Tuning a minibinder against the nickel chaperone HypA

The target is HypA from Flavobacteriaceae, a metallochaperone that helps deliver nickel to maturing hydrogenases. Its sequence, possibly a single domain, is: MKLSCEKCSKREFEVPNFTSEEKKNLSELKANNKLGELIQKIESLYDIESIDAKFSFMHINKKYGKCNRCNVDYLEGEYVECPKCKALNFNWKTEK

The site combines hydrophobic target residues (F13, L35, I51, F55, F57, M58) with basic ones such as K7, K54, K62 and R69.

The starting binder is a helical protein of 94 residues: SKLLKKVIKFEEKLLQKVDEAKDKGEKVAEVGQNLFYLDVLVDEARKKGDKKPYEKEMYRLIKKMKKLLRESGIPDAKEMIQILDEIRKEIKNN

Modelled complex:
């Protein structure tokens, strides 16, 4: 799918249609600050450009409901724009 | 293409530090957004084989990020600014 973020650039980026299991794994990597592993995993799972994988990394939330940019903690929905700072969030609900 | 290849390596190092410190405040989060913007410009320049259309914006982003880091008060700000200085040097020399 194609997504954009008001805070990043004026263009759209390719975001894979991640499976539920992939969302859980990627969210865990993001929560543990595993930048290199996260980006490499996206690139190994999907044939996308490095810049598109980095776009996904930047927007994956570390915690459900918590904005990845301004840290408000009331977000709802999966792919949601933060009402306060307008950053895009991959707000995945992942129980371990 | 080798255009700006060393810039990419420094950007990855800096992005790791920014993401680790992102919850230290809005100034660090804004550095992260500006760093990604710089990454987009570097990617575009490499695809075109020409940095000239993007160079002015790259320098503006670097200057803005250095200011944000100085104002952030985080312990790693000096090291992150040094990495930004290396990025600026590599852009100028490529």
């Amino acid at each position: 799918m194609k997504l954009s973020c008001e805070k990043c650039s004026k263009r759209e980026f390719e975001v894979p249609n991640f499976t539920s299991e992939e969302k859980k794994n990627l969210s865990e990597l993001k929560a543990n600050n595993k930048l290199g592993e996260l980006i490499q995993k996206i690139e190994s799972l999907y044939d996308i450009e490095s810049i598109d994988a980095k776009f996904s990394f930047m927007h994956i939330n570390k915690k459900y409901g918590k904005c990845n940019r301004c840290n408000v903690d009331y977000l709802e929905g999966e792919y949601v724009e933060c009402p306060k700072c307008k950053a895009l969030n991959f707000n995945w609900k992942t129980e371990k | 293409s080798k255009l700006l290849k060393k810039v990419i390596k420094f950007e990855e190092k800096l992005l790791q530090k920014v993401d680790e410190a992102k919850d230290k405040g809005e100034k660090v989060a804004e550095v992260g957004q500006n760093l990604f913007y710089l990454d987009v410009l570097v990617d575009e320049a490499r695809k075109k084989g020409d940095k000239k259309p993007y160079e002015k914006e790259m320098y503006r982003l670097i200057k803005k990020m250095k200011k944000l880091l100085r104002e952030s008060g985080i312990p790693d700000a000096k090291e992150m600014i040094q990495i930004l200085d290396e990025i600026r040097k590599e852009i100028k020399n490529n």

Every structure and binding effect described here comes from prediction, and none has been measured. Each round makes one or more swaps in the parent, the best binder so far.

1. Q33E puts a charge on a glutamine in binder helix 2 that rests against target K7 and R69. Predicted binding is much weaker, and the binder has no reliable placement. Evidently, basic neighbors do not guarantee that an acid will fit.

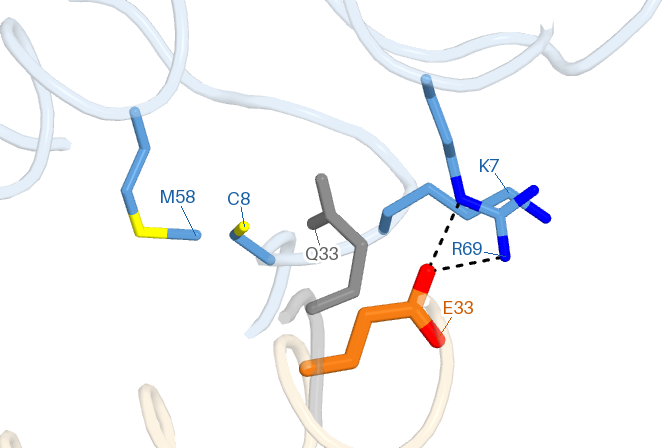
Q33E near target K7 and R69, with the old side chain gray, the new one orange and target residues blue. Dashes in these pictures mark polar contacts in a single prediction; some don't hold up in repeat predictions, and the text doesn't count them.

2. D19E lengthens an acid in binder helix 1 that pairs with target K30, touches F57 and makes a backbone hydrogen bond with K62. The swap is predicted to stabilize the complex and joins the parent. The contacts stay the same, leaving the gain unexplained.

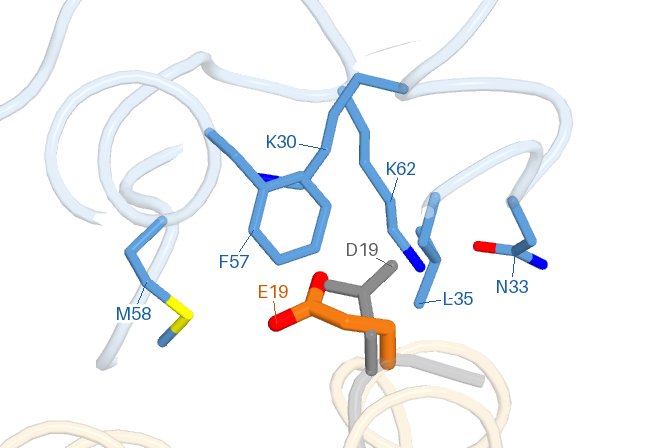
D19E beside target K30, F57 and K62.

3. V7A and I74S change residues outside the interface, while Q33D replaces the glutamine touching target K7 and hydrogen bonding to R69. The trio comes out ahead in the prediction and is kept. D33 forms a salt bridge with target R69, and binder E19 trades target K30 for a salt bridge with K62. Aspartate may position its charge better than the longer glutamate, though its contribution is not isolated.

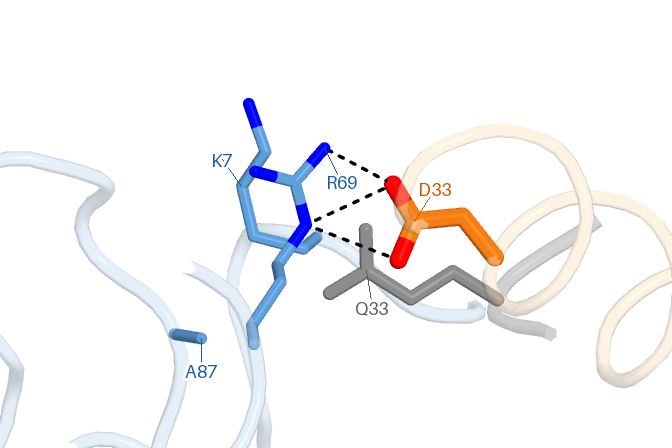
Q33D with target K7 and R69.

4. E19D shortens the acid contacting target F57 and K62, and D33Q neutralizes the partner of target R69. The pair is predicted to destabilize the complex greatly, leaving no dependable binding mode. Both swaps restore starting residues, so V7A and I74S seem unable to carry the previous gain themselves.

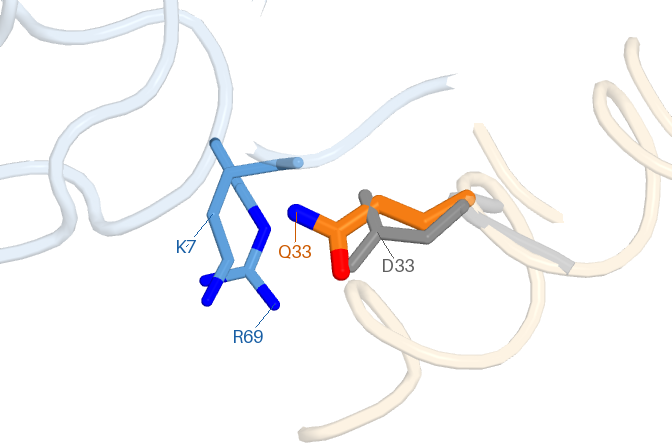
D33Q overlaid on the parent's pose, near target K7 and R69.

5. L15Q replaces a leucine lying against target L35, F57 and M58, D33N removes the charge facing target R69, and D43K reverses one near target E49 and I51. This variant falls far behind in the prediction, with its position unresolved. Losing hydrophobic contact and a salt bridge could outweigh any relief of repulsion from target E49.

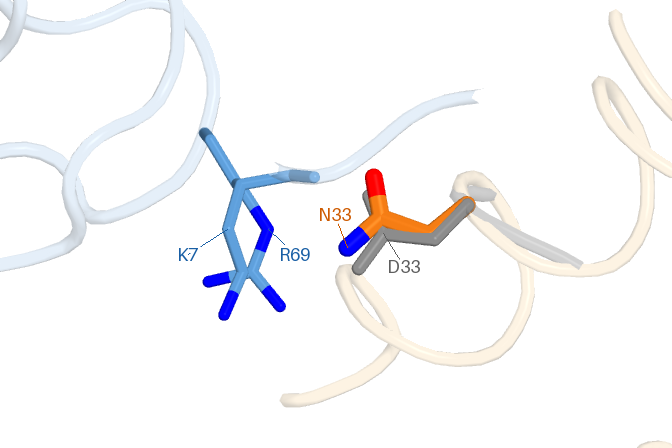
D33N on the parent's pose, beside target K7 and R69.

6. K22T and D23I replace hydrogen bond partners of target N68 and N33, respectively, while F36I removes a ring nestled among target C8, F13, I51, K54, F55 and M58. Together they are predicted to be very harmful, and no trustworthy arrangement emerges. Isoleucine probably cannot fill the ring's pocket, but the polar losses may matter too.

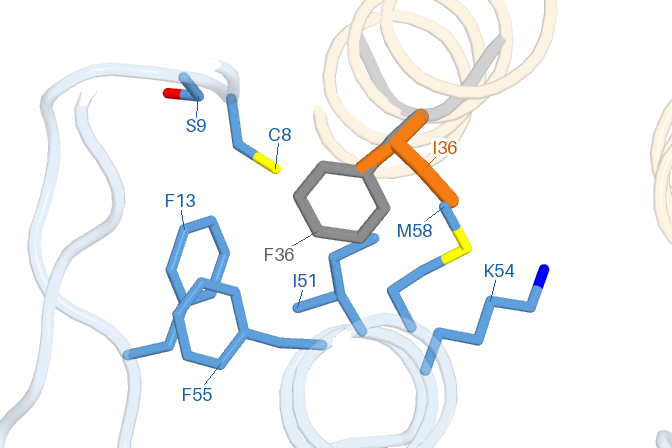
F36I on the parent's pose, among target F13, I51, F55 and M58.

7. Q16E alters a glutamine hydrogen bonded to the backbone of target N33, and E19Q neutralizes the acid paired with target K62. Predicted binding is far weaker. E16 now lies against target L35, while Q19 keeps target F57 but loses the salt bridge. Either lost polar link could be responsible.

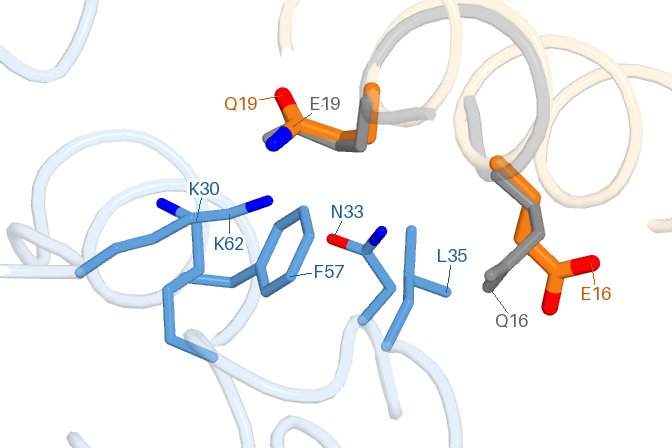
E19Q and Q16E with target N33, L35, F57 and K62.

8. Y37K replaces a tyrosine grazing target C8, and D39M replaces an acid paired with target K54. The combination is predicted to be helpful and becomes the parent. K37 settles against target C8 and M39 against target K54, which gains a salt bridge with binder E12. That lysine may benefit from having both a nonpolar neighbor and a charged partner, although neither swap is tested alone.

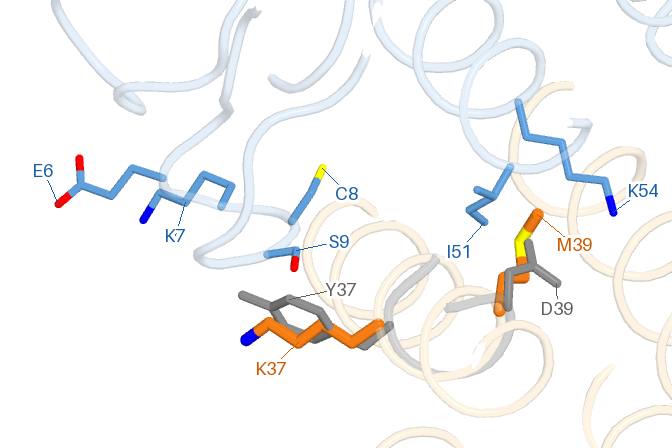
D39M and Y37K near target C8 and K54.

9. M39F puts a ring where methionine meets target K54, and R70K changes a residue off the interface. Predicted binding is about the same, so the parent stays. F39 also touches target K54, suggesting that either nonpolar side chain can serve.

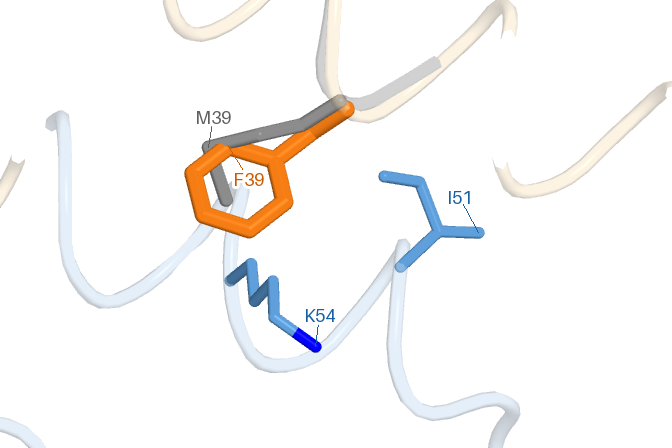
M39F beside target I51 and K54.

10. E19D shortens the acid at target F57 and K62, while K92E reverses a charge with no lasting target contact. The pair is predicted to be harmless but is not adopted. D19 retains both partners, so the acid's length may matter less in this parent than in round 2.

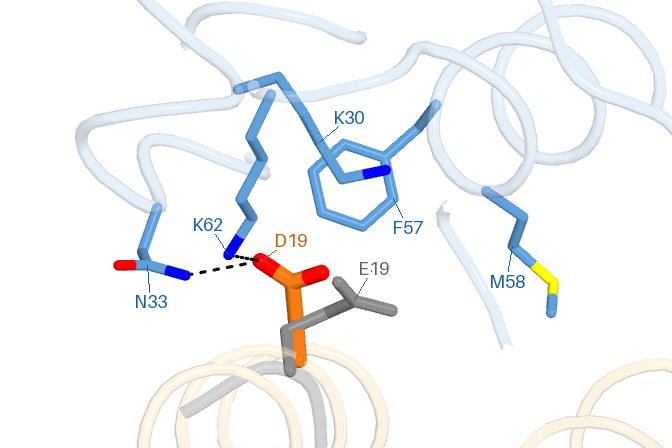
E19D with target F57 and K62.

11. Q16N shortens the glutamine bonded to target N33, and V40I enlarges a valine touching target F13 and I51. The prediction comes out level, and the parent stands. N16 trades target N33 for L35, while I40 keeps the valine's partners, apparently finding room for its extra carbon.

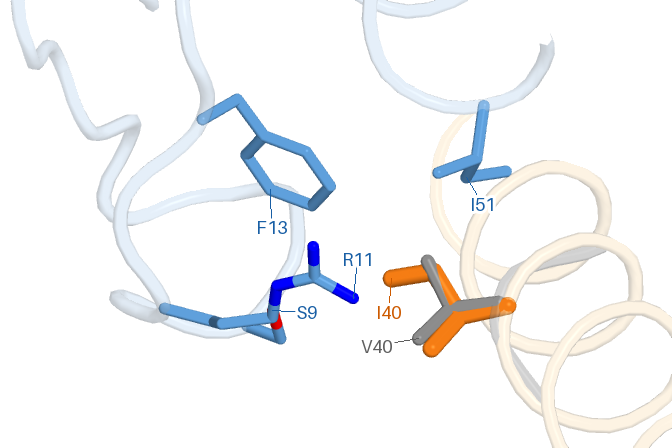
V40I next to target F13 and I51.

12. E20Y and G32M enlarge residues that skim target N33 and M58, respectively, and K37T shortens the lysine on target C8. The set is predicted to destabilize the complex severely. M32 reaches target R69, Y20 and T37 make no lasting contact, and the binder shifts, breaking its E12 salt bridge with target K54. Bulk in place of glycine may force that movement.

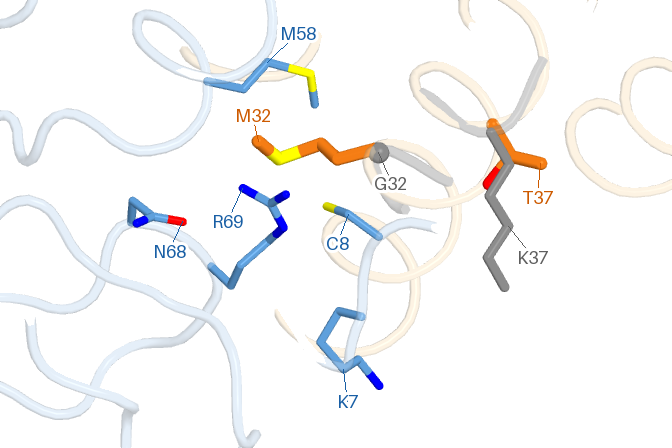
G32M and K37T near target C8, M58 and R69.

13. L15I reshapes the leucine on target L35, F57 and M58, Q16N shortens the partner of target N33, and G32I adds bulk near target M58. The variant comes out behind in the prediction. I15 keeps only target F57, and N16 and I32 make just glancing contact. Since Q16N is tolerated in round 11, the isoleucines are the likelier cause.

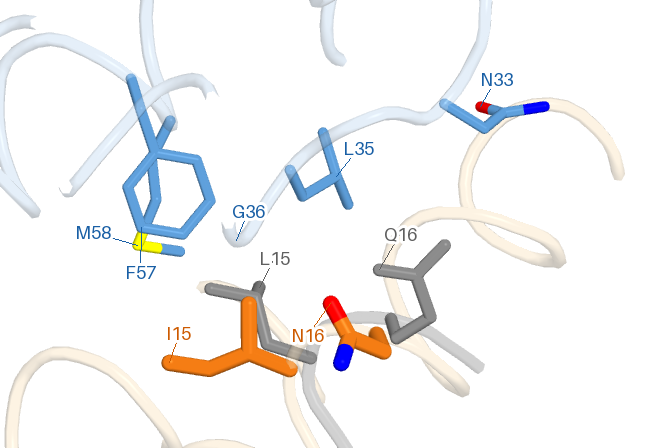
L15I and Q16N with target N33, L35, F57 and M58.

14. K27G, E71D and S74A all change binder residues without persistent target contacts. Predicted binding is essentially unchanged, and none is kept. The replacements also stay clear of the target, which probably explains the indifference.

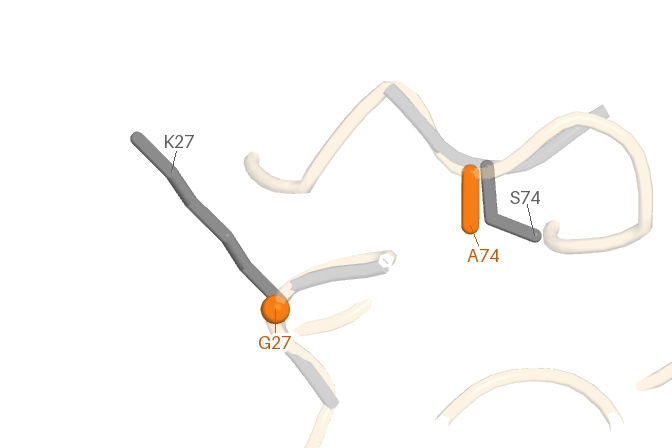
K27G and S74A, with no target residue near enough to draw.

15. Q16H replaces the partner of target N33, E30F replaces an acid brushing target R69, and F36Y adds a hydroxyl to the ring in the pocket around target F13 and I51. The swaps are predicted to be highly harmful. Yet the contacts persist, and Y36 adds a hydrogen bond to the backbone of target I51. Burying a hydroxyl may be costly, but the contacts do not explain the result.

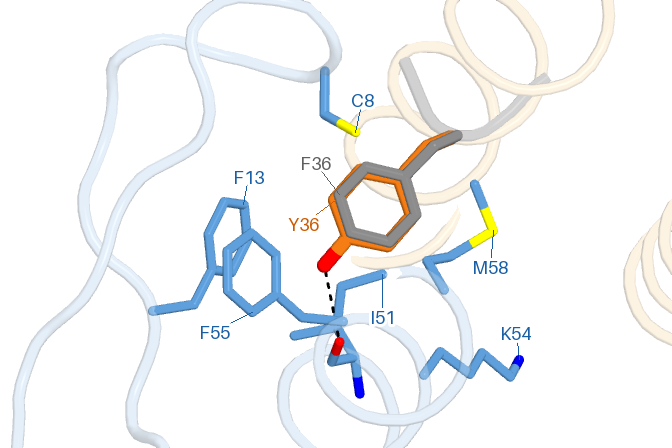
F36Y among target C8, F13, I51, K54, F55 and M58.

16. L15K puts a charge where leucine meets target L35, F57 and M58. Predicted binding is weaker. Lysine reaches the same residues, but binder E19 loses target F57, and binder D23 loses its polar links to target N33 and K62. This single swap suggests that the greasy patch accommodates a charge poorly.

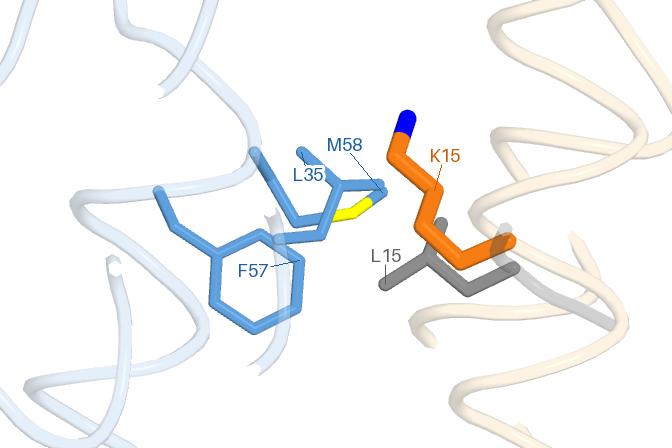
L15K against target L35, F57 and M58.

17. D23W replaces an acid that hydrogen bonds to target N33 and pairs with K62. The variant roughly ties in the prediction and is left aside. Tryptophan only brushes target K62 and N71, so the aspartate's polar links appear dispensable.

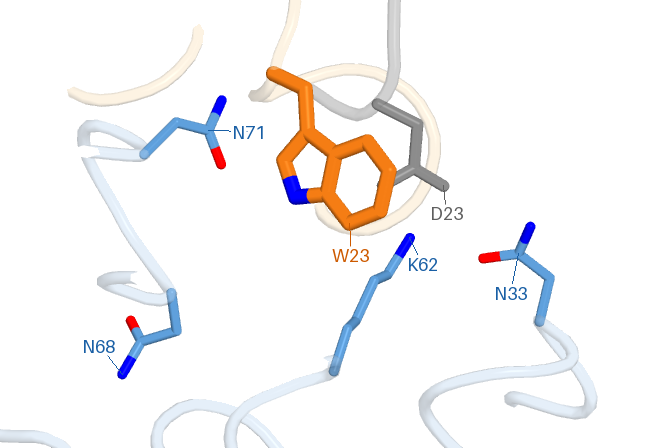
D23W near target N33, K62 and N71.

18. Q16E charges the glutamine bonded to target N33, alongside R46K away from the interface. The pair is predicted to be harmless, and the parent is retained. E16 finds a substitute hydrogen bond with the backbone of target L35. This tolerance points to E19Q as the likelier problem in round 7, although the parents differ.

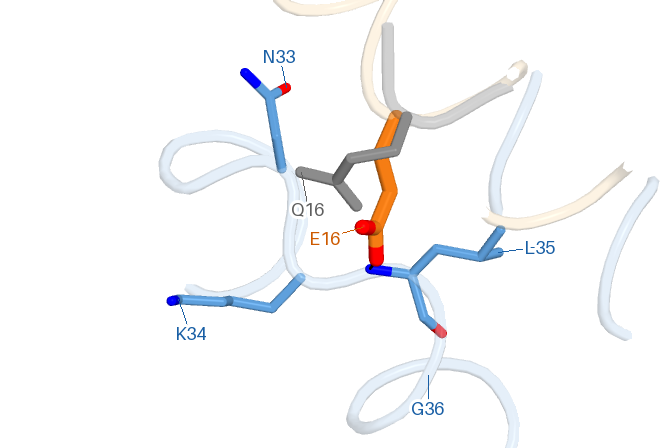
Q16E beside target N33 and L35.

The best design is the parent from round 8, which carries V7A, D19E, Q33D, Y37K, D39M and I74S. It comes out far ahead of the start in the prediction, with a confidently modelled interface. Its sequence is: SKLLKKAIKFEEKLLQKVEEAKDKGEKVAEVGDNLFKLMVLVDEARKKGDKKPYEKEMYRLIKKMKKLLRESGSPDAKEMIQILDEIRKEIKNN

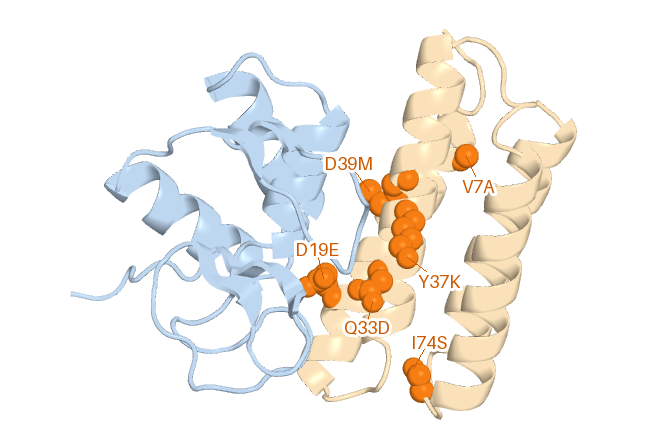
The final complex, with the target pale blue, the binder pale orange and side chains that differ from the start as orange spheres.

Against HypA, the predictions favor hydrophobic anchors bordered by well-placed acids. Binder L15 covers target L35, F57 and M58, and binder F36 fills the pocket around target F13, I51 and F55, though F36 is only ever changed alongside other residues. Aspartate at binder position 33 suits target R69, and an acid at binder position 19, with glutamate the safer choice, suits target K62.

The predictions also favor binder K37 and M39 together, with binder E12 pairing with target K54. Binder positions 39 and 40 accept somewhat larger nonpolar residues, and 16 and 23 allow some variety. The clearest things to avoid in the binder are lysine at 15 and glutamate at 33. Combined swaps also argue against neutralizing the acids at 19 and 33, replacing F36 with isoleucine or tyrosine, and adding bulk at G32.